# Designing a minibinder for an SgcJ/EcaC family oxidoreductase

The target is an SgcJ/EcaC family oxidoreductase from Pseudonocardia sp., or possibly one domain of it.

Target sequence: MTHPRAAKDADVDEIRRIVADIETGFNTKDGELTVRHFAEDGWSIGVTGVRVAGREALLDAHRTALAGPLRDQYARYRVGEIAFLRPDVAIAQKYAFATDPQGRPIELDHTMIALYVLVKDGGRWQVAARQNTMAPR

The starting design is a helical minibinder of 88 residues: NVLVEVLIELEKELADVLGIDGPDFEVIKRNVRSANLSDDELRARIDEEYEAGLPTMERQLRASGGAESSRRYEEAIAEFKRIRDRVR

Structure prediction before any mutation:
């Protein structure tokens, strides 16, 4: 059974919406929105390798971070390549660019990059894993 | 100012270990330095973020699923405490 172009376009659109919801959650300090699309057992690994596992743990961690160190930090996300390893398994690159509260870019000599692993389950894409990297430019 | 540097380091440690997508450590540094906080305001913010952050990190340690994950959280908690102690 082939993967029709229209179905692939819908999958790409959903994955882009997942990233957009995370961006909105980050910028509005809405921890629930930042984890809404994580699988229940999904995880995230930070730039120094610390792992937060499970949507409940991520919610707890994100709420604390967004209320504290990240309360005045804003970002614009840009989705890079999306590759379908299987019809129901995708990887996606995401770039995060720092902005002021009005969305104007802050010029930095580095970029925060994330790799997302996504799985479609029950007709919905969810984030199974996220790995963050801080890359010099 | 030691208080500025302690706040920056506390926030960087907390942002790093809490796993959120897209934190920028240089922006933390810029924001703290440009806020022009008084010593009293710096101490209050350090206290506030420490008191919120430490229990969250401890919950993450208890939730961690293996010896390697637990060790990483134990190390992070120890560092978070050392940073805080620089101003006591």
């Amino acid at each position: 059974m082939t993967h029709p172009r229209a179905a692939k376009d819908a999958d790409v659109d959903e994955i882009r919406r997942i990233v957009a919801d995370i961006e909105t959650g980050f910028n509005t300090k809405d921890g629930e929105l930042t984890v809404r699309h994580f699988a229940e057992d999904g995880w995230s690994i930070g730039v120094t390798g610390v792992r937060v596992a499970g949507r409940e743990a991520l919610l707890d961690a994100h709420r604390t971070a967004l209320a504290g160190p990240l309360r005045d930090q804003y970002a614009r996300y840009r989705v890079g390549e999306i590759a379908f390893l299987r019809p129901d398994v995708a990887i996606a690159q995401k770039y995060a660019f720092a902005t002021d509260p009005q969305g104007r870019p802050i010029e930095l000599d580095h970029t925060m990059i994330a790799l997302y692993v996504l799985v479609k389950d029950g007709g919905r894409w969810q984030v199974a894993a996220r790995q963050n990297t801080m890359a010099p430019r | 100012n030691v208080l500025v540097e302690v706040l920056i380091e506390l926030e960087k440690e907390l942002a790093d270990v809490l796993g959120i997508d897209g934190p920028d450590f240089e922006v933390i540094k810029r924001n703290v330095r440009s806020a022009n906080l008084s010593d009293d305001e710096l101490r209050a913010r350090i206290d506030e973020e420490y008191e919120a952050g430490l229990p969250t990190m401890e919950r993450q340690l208890r939730a961690s699923g293996g010896a390697e994950s637990s060790r990483r959280y134990e190390e992070a908690i120890a560092e978070f405490k050392r940073i805080r102690d620089r101003v006591r």

The site spans target strands, loops and the helix around His62. All structures and changes in binding are computed predictions, unconfirmed by measurement. Each trial makes one substitution in the baseline, the best design so far.

## Trial 1: E11G

Binder Glu11, in helix 1, packs against target Pro69. What is E11G predicted to do to binding?

Result: Essentially nothing, so the baseline stays. Glycine only grazes Pro69, suggesting that this side chain contributes little.

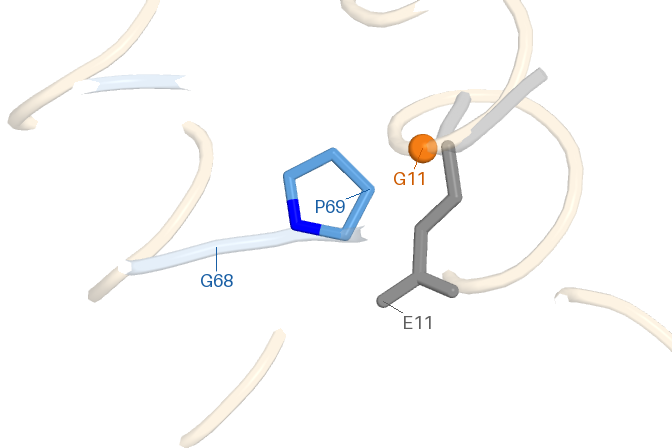
E11G beside target Gly68 and Pro69, with the old side chain gray, the new one orange and target residues blue. Only one of the repeated predictions is pictured each time, with dashes for its possible hydrogen bonds; some don't hold up in repeat predictions, and the text doesn't count them.

## Trial 2: T56S

Binder Thr56, in helix 3, rests on target Asp60 and Thr64 and hydrogen-bonds to the latter. Would T56S be a predicted upgrade?

Result: No, more of a wash. Serine loses the Asp60 contact but keeps both interactions with Thr64, so threonine's methyl group seems dispensable.

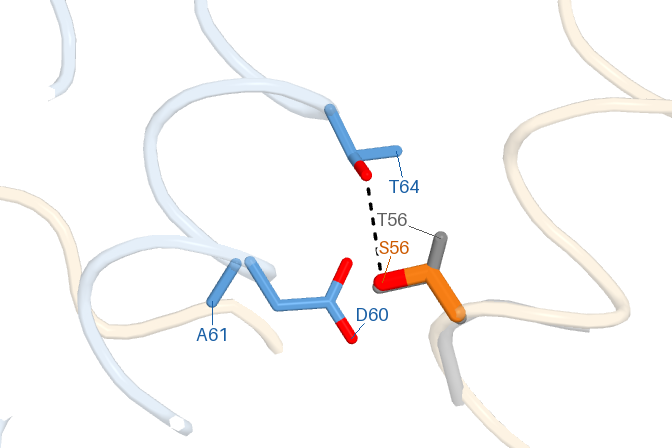
T56S with target Asp60, Ala61 and Thr64.

## Trial 3: G22L

Binder Gly22, in the loop after helix 1, brushes target residues including Lys94, Ala96 and Met112. Does G22L retain, exceed or fall short of the baseline's predicted binding?

Result: It retains it. Leucine packs against Ala96 and Met112, but binder Asp21 and Arg30 lose hydrogen bonds, perhaps cancelling any benefit.

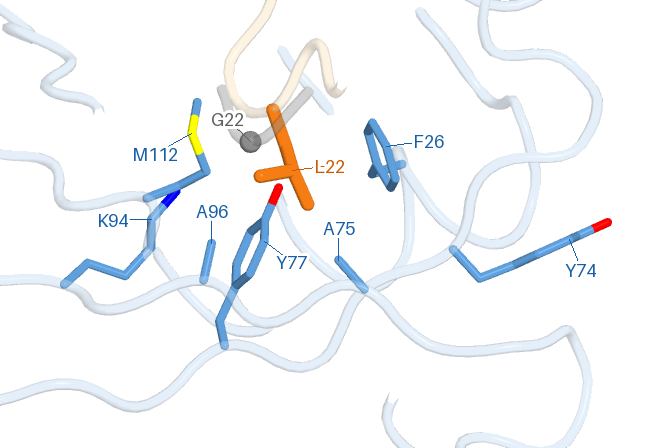
G22L with target Phe26, Tyr77, Lys94, Ala96 and Met112.

## Trial 4: L18F

Binder Leu18, in the same loop, lies against target Ala61, Thr64 and Ala65. True or false: L18F is predicted to favor binding.

Result: False; it is predicted to disfavor binding and is dropped. Phenylalanine touches the same residues, but binder Gly19 loses its backbone hydrogen bond to target Arg130. The rigid ring may fit the helix surface poorly and nudge the loop.

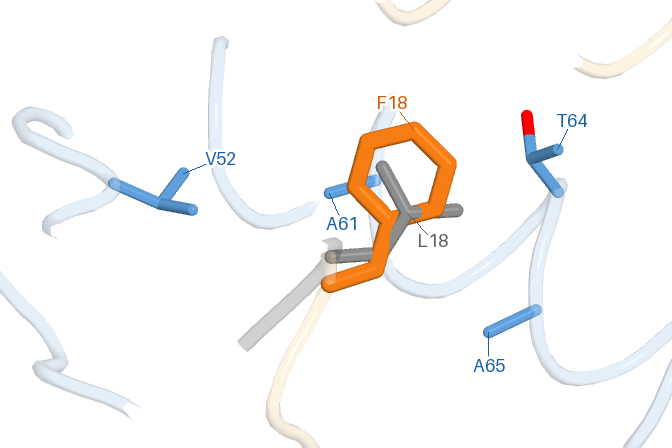
L18F with target Val52, Ala61, Thr64 and Ala65.

## Trial 5: L14F

Binder Leu14, in helix 1, sits against target Pro69. What consequence does L14F have for modelled binding?

Result: Modelled binding weakens, and the baseline stays. The ring adds a contact with target Thr64, while binder Leu18 loses its own, and binder Thr56 no longer packs on target Asp60. The extra bulk probably crowds these neighbors.

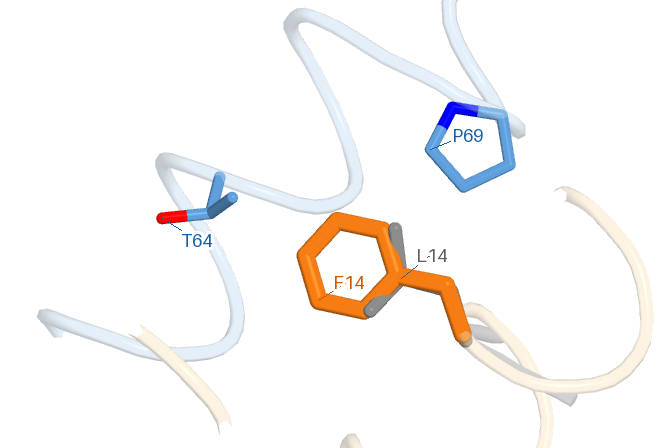
L14F with target Thr64 and Pro69.

## Trial 6: D24H

Binder loop residue Asp24 touches and hydrogen-bonds to target His110, while its backbone bonds to target Gln73. Is D24H expected to be an upgrade?

Result: No, it comes out about even. Histidine keeps the backbone bond and trades His110 for packing on target Ala96, Phe97, Ala98, Leu108 and Met112. Nonpolar contact apparently makes up for the lost polar one.

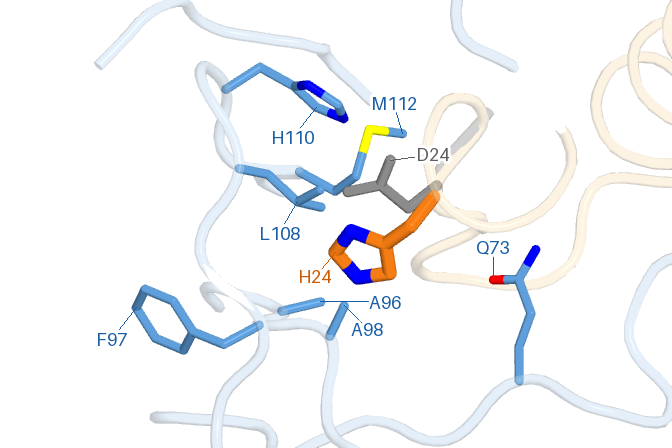
D24H with target Gln73, Ala96, Phe97, Ala98, Leu108, His110 and Met112.

## Trial 7: I20V

Binder loop residue Ile20 nestles among target Phe26, His62, Leu66 and Leu70, its backbone hydrogen-bonded to target Asn132. Does I20V match, beat or trail the baseline in predicted binding?

Result: It matches it. Valine gives up Leu66 and the Asn132 bond but still reaches the others, which seems enough for this largely hydrophobic pocket.

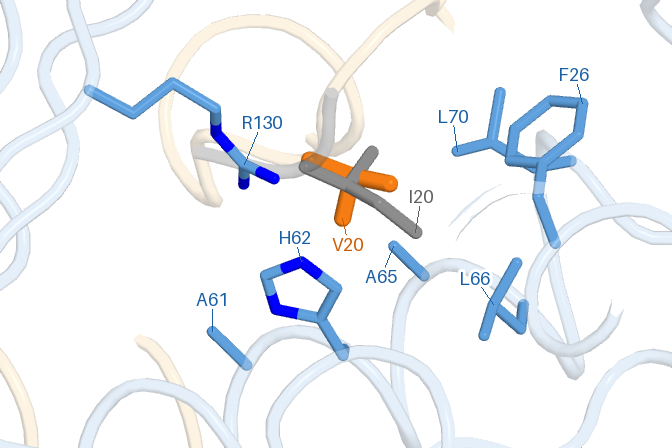
I20V with target Phe26, His62, Leu66 and Leu70.

## Trial 8: D16L

Binder Asp16, in helix 1, touches target Thr48 and hydrogen-bonds to its side chain and backbone. True or false: D16L favors computed binding.

Result: False; computed binding is about the same. Leucine keeps only the packing. The hydrogen bonds may be worth little because water can make similar ones.

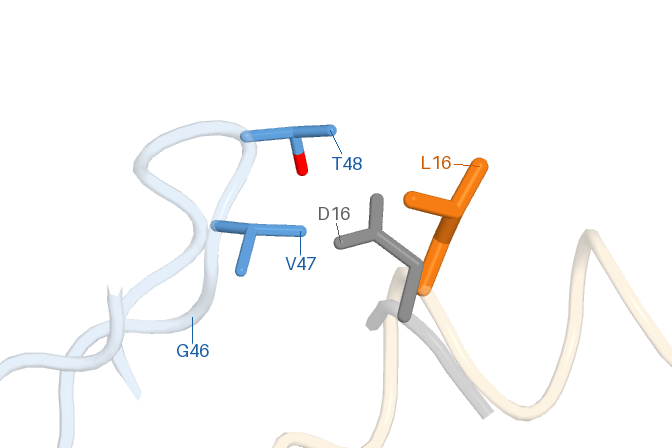
D16L with target Gly46, Val47 and Thr48.

## Trial 9: T56A

Binder Thr56 contacts target Asp60 and offers its hydroxyl to target Thr64. How does T56A affect predicted binding?

Result: It hardly changes. Alanine still packs on Thr64 without the hydrogen bond. Taken with T56S, this suggests that a small side chain suffices.

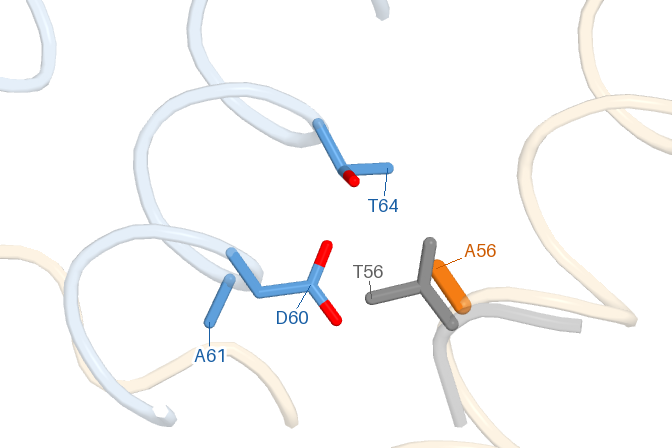
T56A with target Asp60, Ala61 and Thr64.

## Trial 10: E49I

Binder Glu49, in helix 3, packs against target Gly68 and forms a salt bridge with target Arg71. Suppose E49I is swapped in: is that a predicted upgrade?

Result: Yes, and E49I joins the baseline. Isoleucine keeps the Gly68 contact, while binder Glu48 takes over the salt bridge. That bridge also appears in trials with no gain, so a likelier explanation is that a nonpolar side chain covers the glycine's exposed backbone better than a charged one.

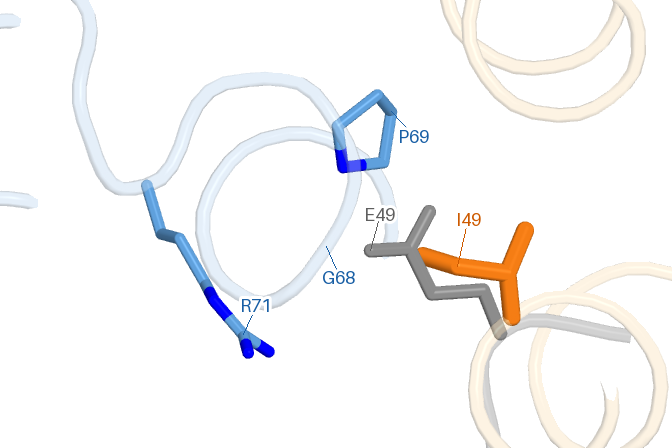
E49I with target Gly68, Pro69 and Arg71.

## Trial 11: E11K

Binder Glu11 still rests on target Pro69. Does E11K retain, exceed or fall short of the new baseline's modelled binding?

Result: It retains it. Lysine also packs on Pro69, and the charge reversal seems unimportant beside this uncharged partner.

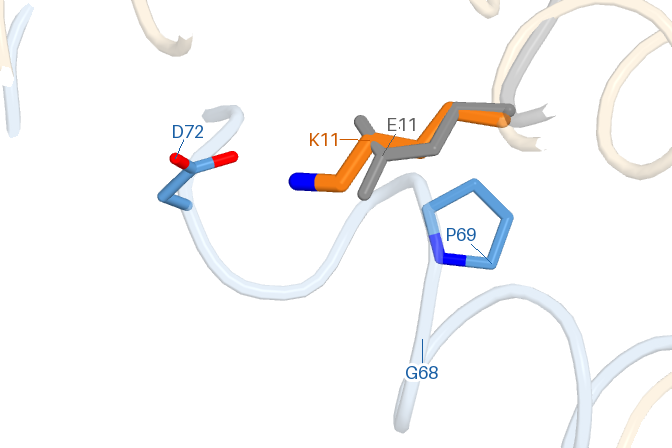
E11K with target Gly68, Pro69 and Asp72.

## Trial 12: G19F

The backbone of binder loop residue Gly19 hydrogen-bonds to target Ser44, His62 and Arg130. True or false: G19F is expected to favor binding.

Result: False; expected binding stays level. Those bonds disappear, and phenylalanine packs against target Met112, while binder Asp21 gains a hydrogen bond to target Asn132. The loop appears to settle into a comparable alternative fit.

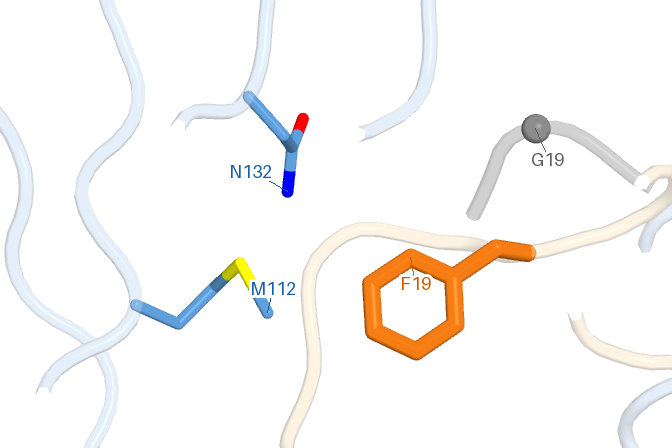
G19F with target Met112 and Asn132, the old binder laid onto the new pose.

## Trial 13: E11S

Binder Glu11 has target Pro69 as its only partner. What does E11S do to computed binding?

Result: Very little. Serine still touches Pro69. With glycine and lysine also tolerated, neither size nor charge seems to matter much here.

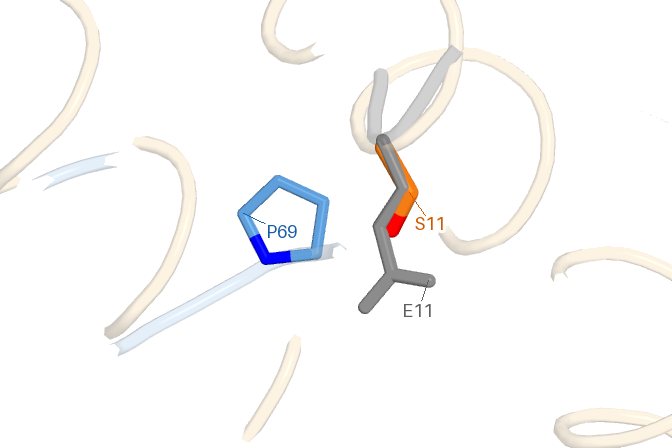
E11S with target Pro69.

## Trial 14: R45Y

Binder Arg45, in helix 3, lies against target Arg71, bringing like charges together. Would R45Y upgrade predicted binding?

Result: No, it is a wash. Tyrosine packs on Arg71 without the repulsion, and binder Glu11 replaces Glu48 as that arginine's salt-bridge partner. Nearby acidic groups may already have softened the repulsion.

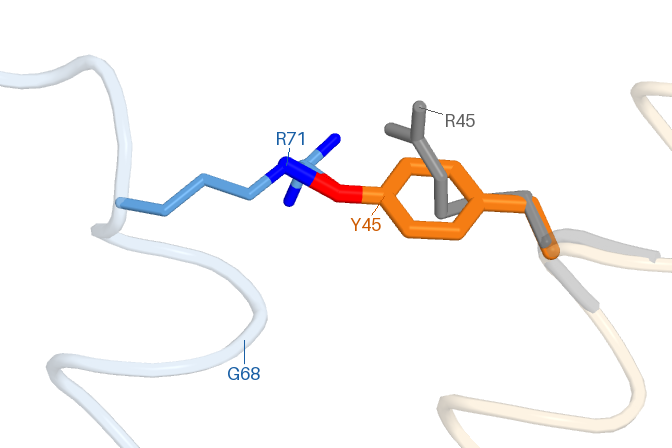
R45Y with target Gly68 and Arg71.

## Trial 15: D21M

Binder loop residue Asp21 forms a salt bridge with target Lys94, hydrogen-bonds to target Tyr116 and Tyr77, and packs on both tyrosines and target Arg130. Does D21M keep, surpass or fall below the baseline's predicted binding?

Result: It keeps it. Methionine loses the polar links and packs against target Phe26 and Tyr77. Avoiding the cost of burying a charge may offset the loss.

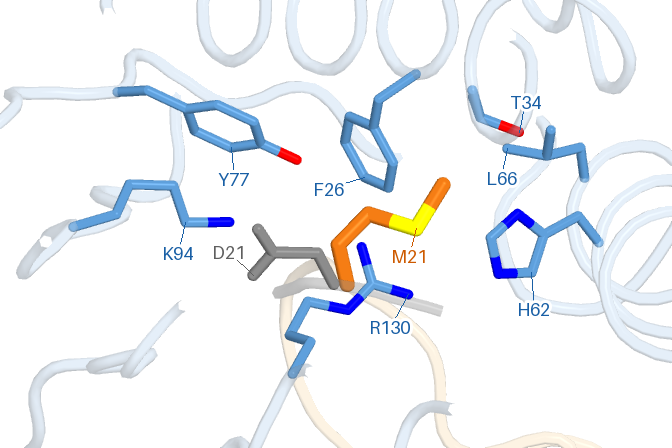
D21M with target Phe26, Tyr77, Lys94 and Arg130.

## Trial 16: G22S

Binder Gly22 makes only glancing contact with target Phe26, Gln73, Ala96, Met112 and Asn132. True or false: G22S is predicted to favor binding.

Result: True, and G22S joins the baseline. Serine hydrogen-bonds to target Lys94, packs on Met112 and bonds through its backbone to Asn132. Binder Ile28 also comes to rest on target Leu70. Since leucine brought no gain on the earlier baseline, the benefit probably comes from a small polar group rather than from filling space.

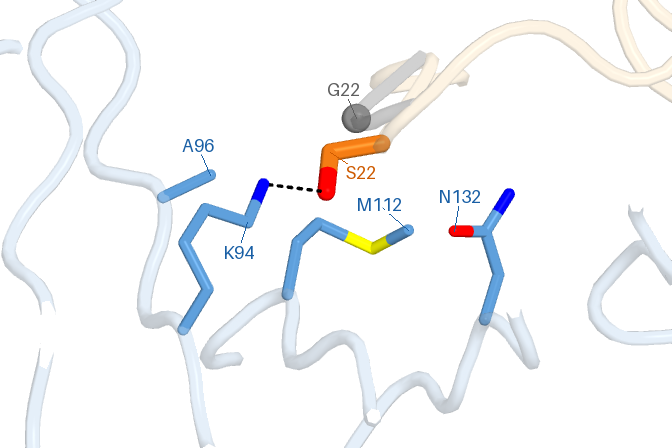
G22S with target Lys94, Ala96, Met112 and Asn132.

## The best design overall

The best design carries E49I/G22S. It is predicted to bind far better than the start, with a confidently modelled interface.

Final sequence: NVLVEVLIELEKELADVLGIDSPDFEVIKRNVRSANLSDDELRARIDEIYEAGLPTMERQLRASGGAESSRRYEEAIAEFKRIRDRVR

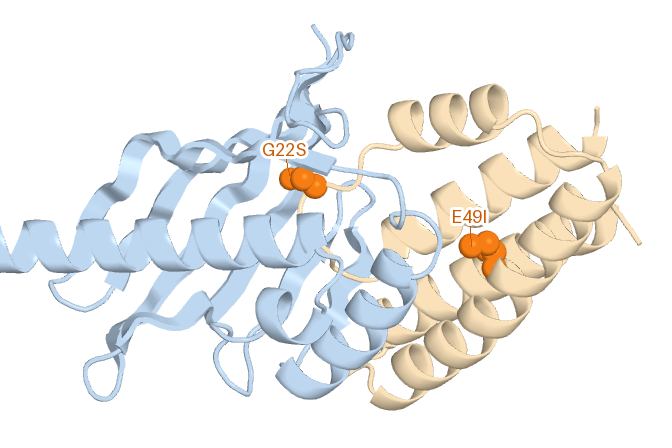
The final complex, with the target pale blue, the binder pale orange and side chains that differ from the start as orange spheres.

## What this target wants from a binder

In the models, the binder loop from Leu18 to Asp24 carries much of the interface, supported by the surrounding helices. The predictions favor a small hydrogen-bonding side chain at binder position 22, facing target Lys94, and a branched hydrophobic one at position 49, over target Gly68. Isoleucine or valine serves at position 20, in the pocket by target Phe26 and Leu70.

Binder Asp21 and Asp24 suit their polar partners, although methionine and histidine, respectively, do about as well through packing. Positions 11, 16, 19, 45 and 56 also tolerate the substitutions tried, but only one at a time was tested.

The predictions favor keeping leucine at binder positions 14 and 18, by target Pro69 and the helix bearing Thr64, and avoiding phenylalanine at either.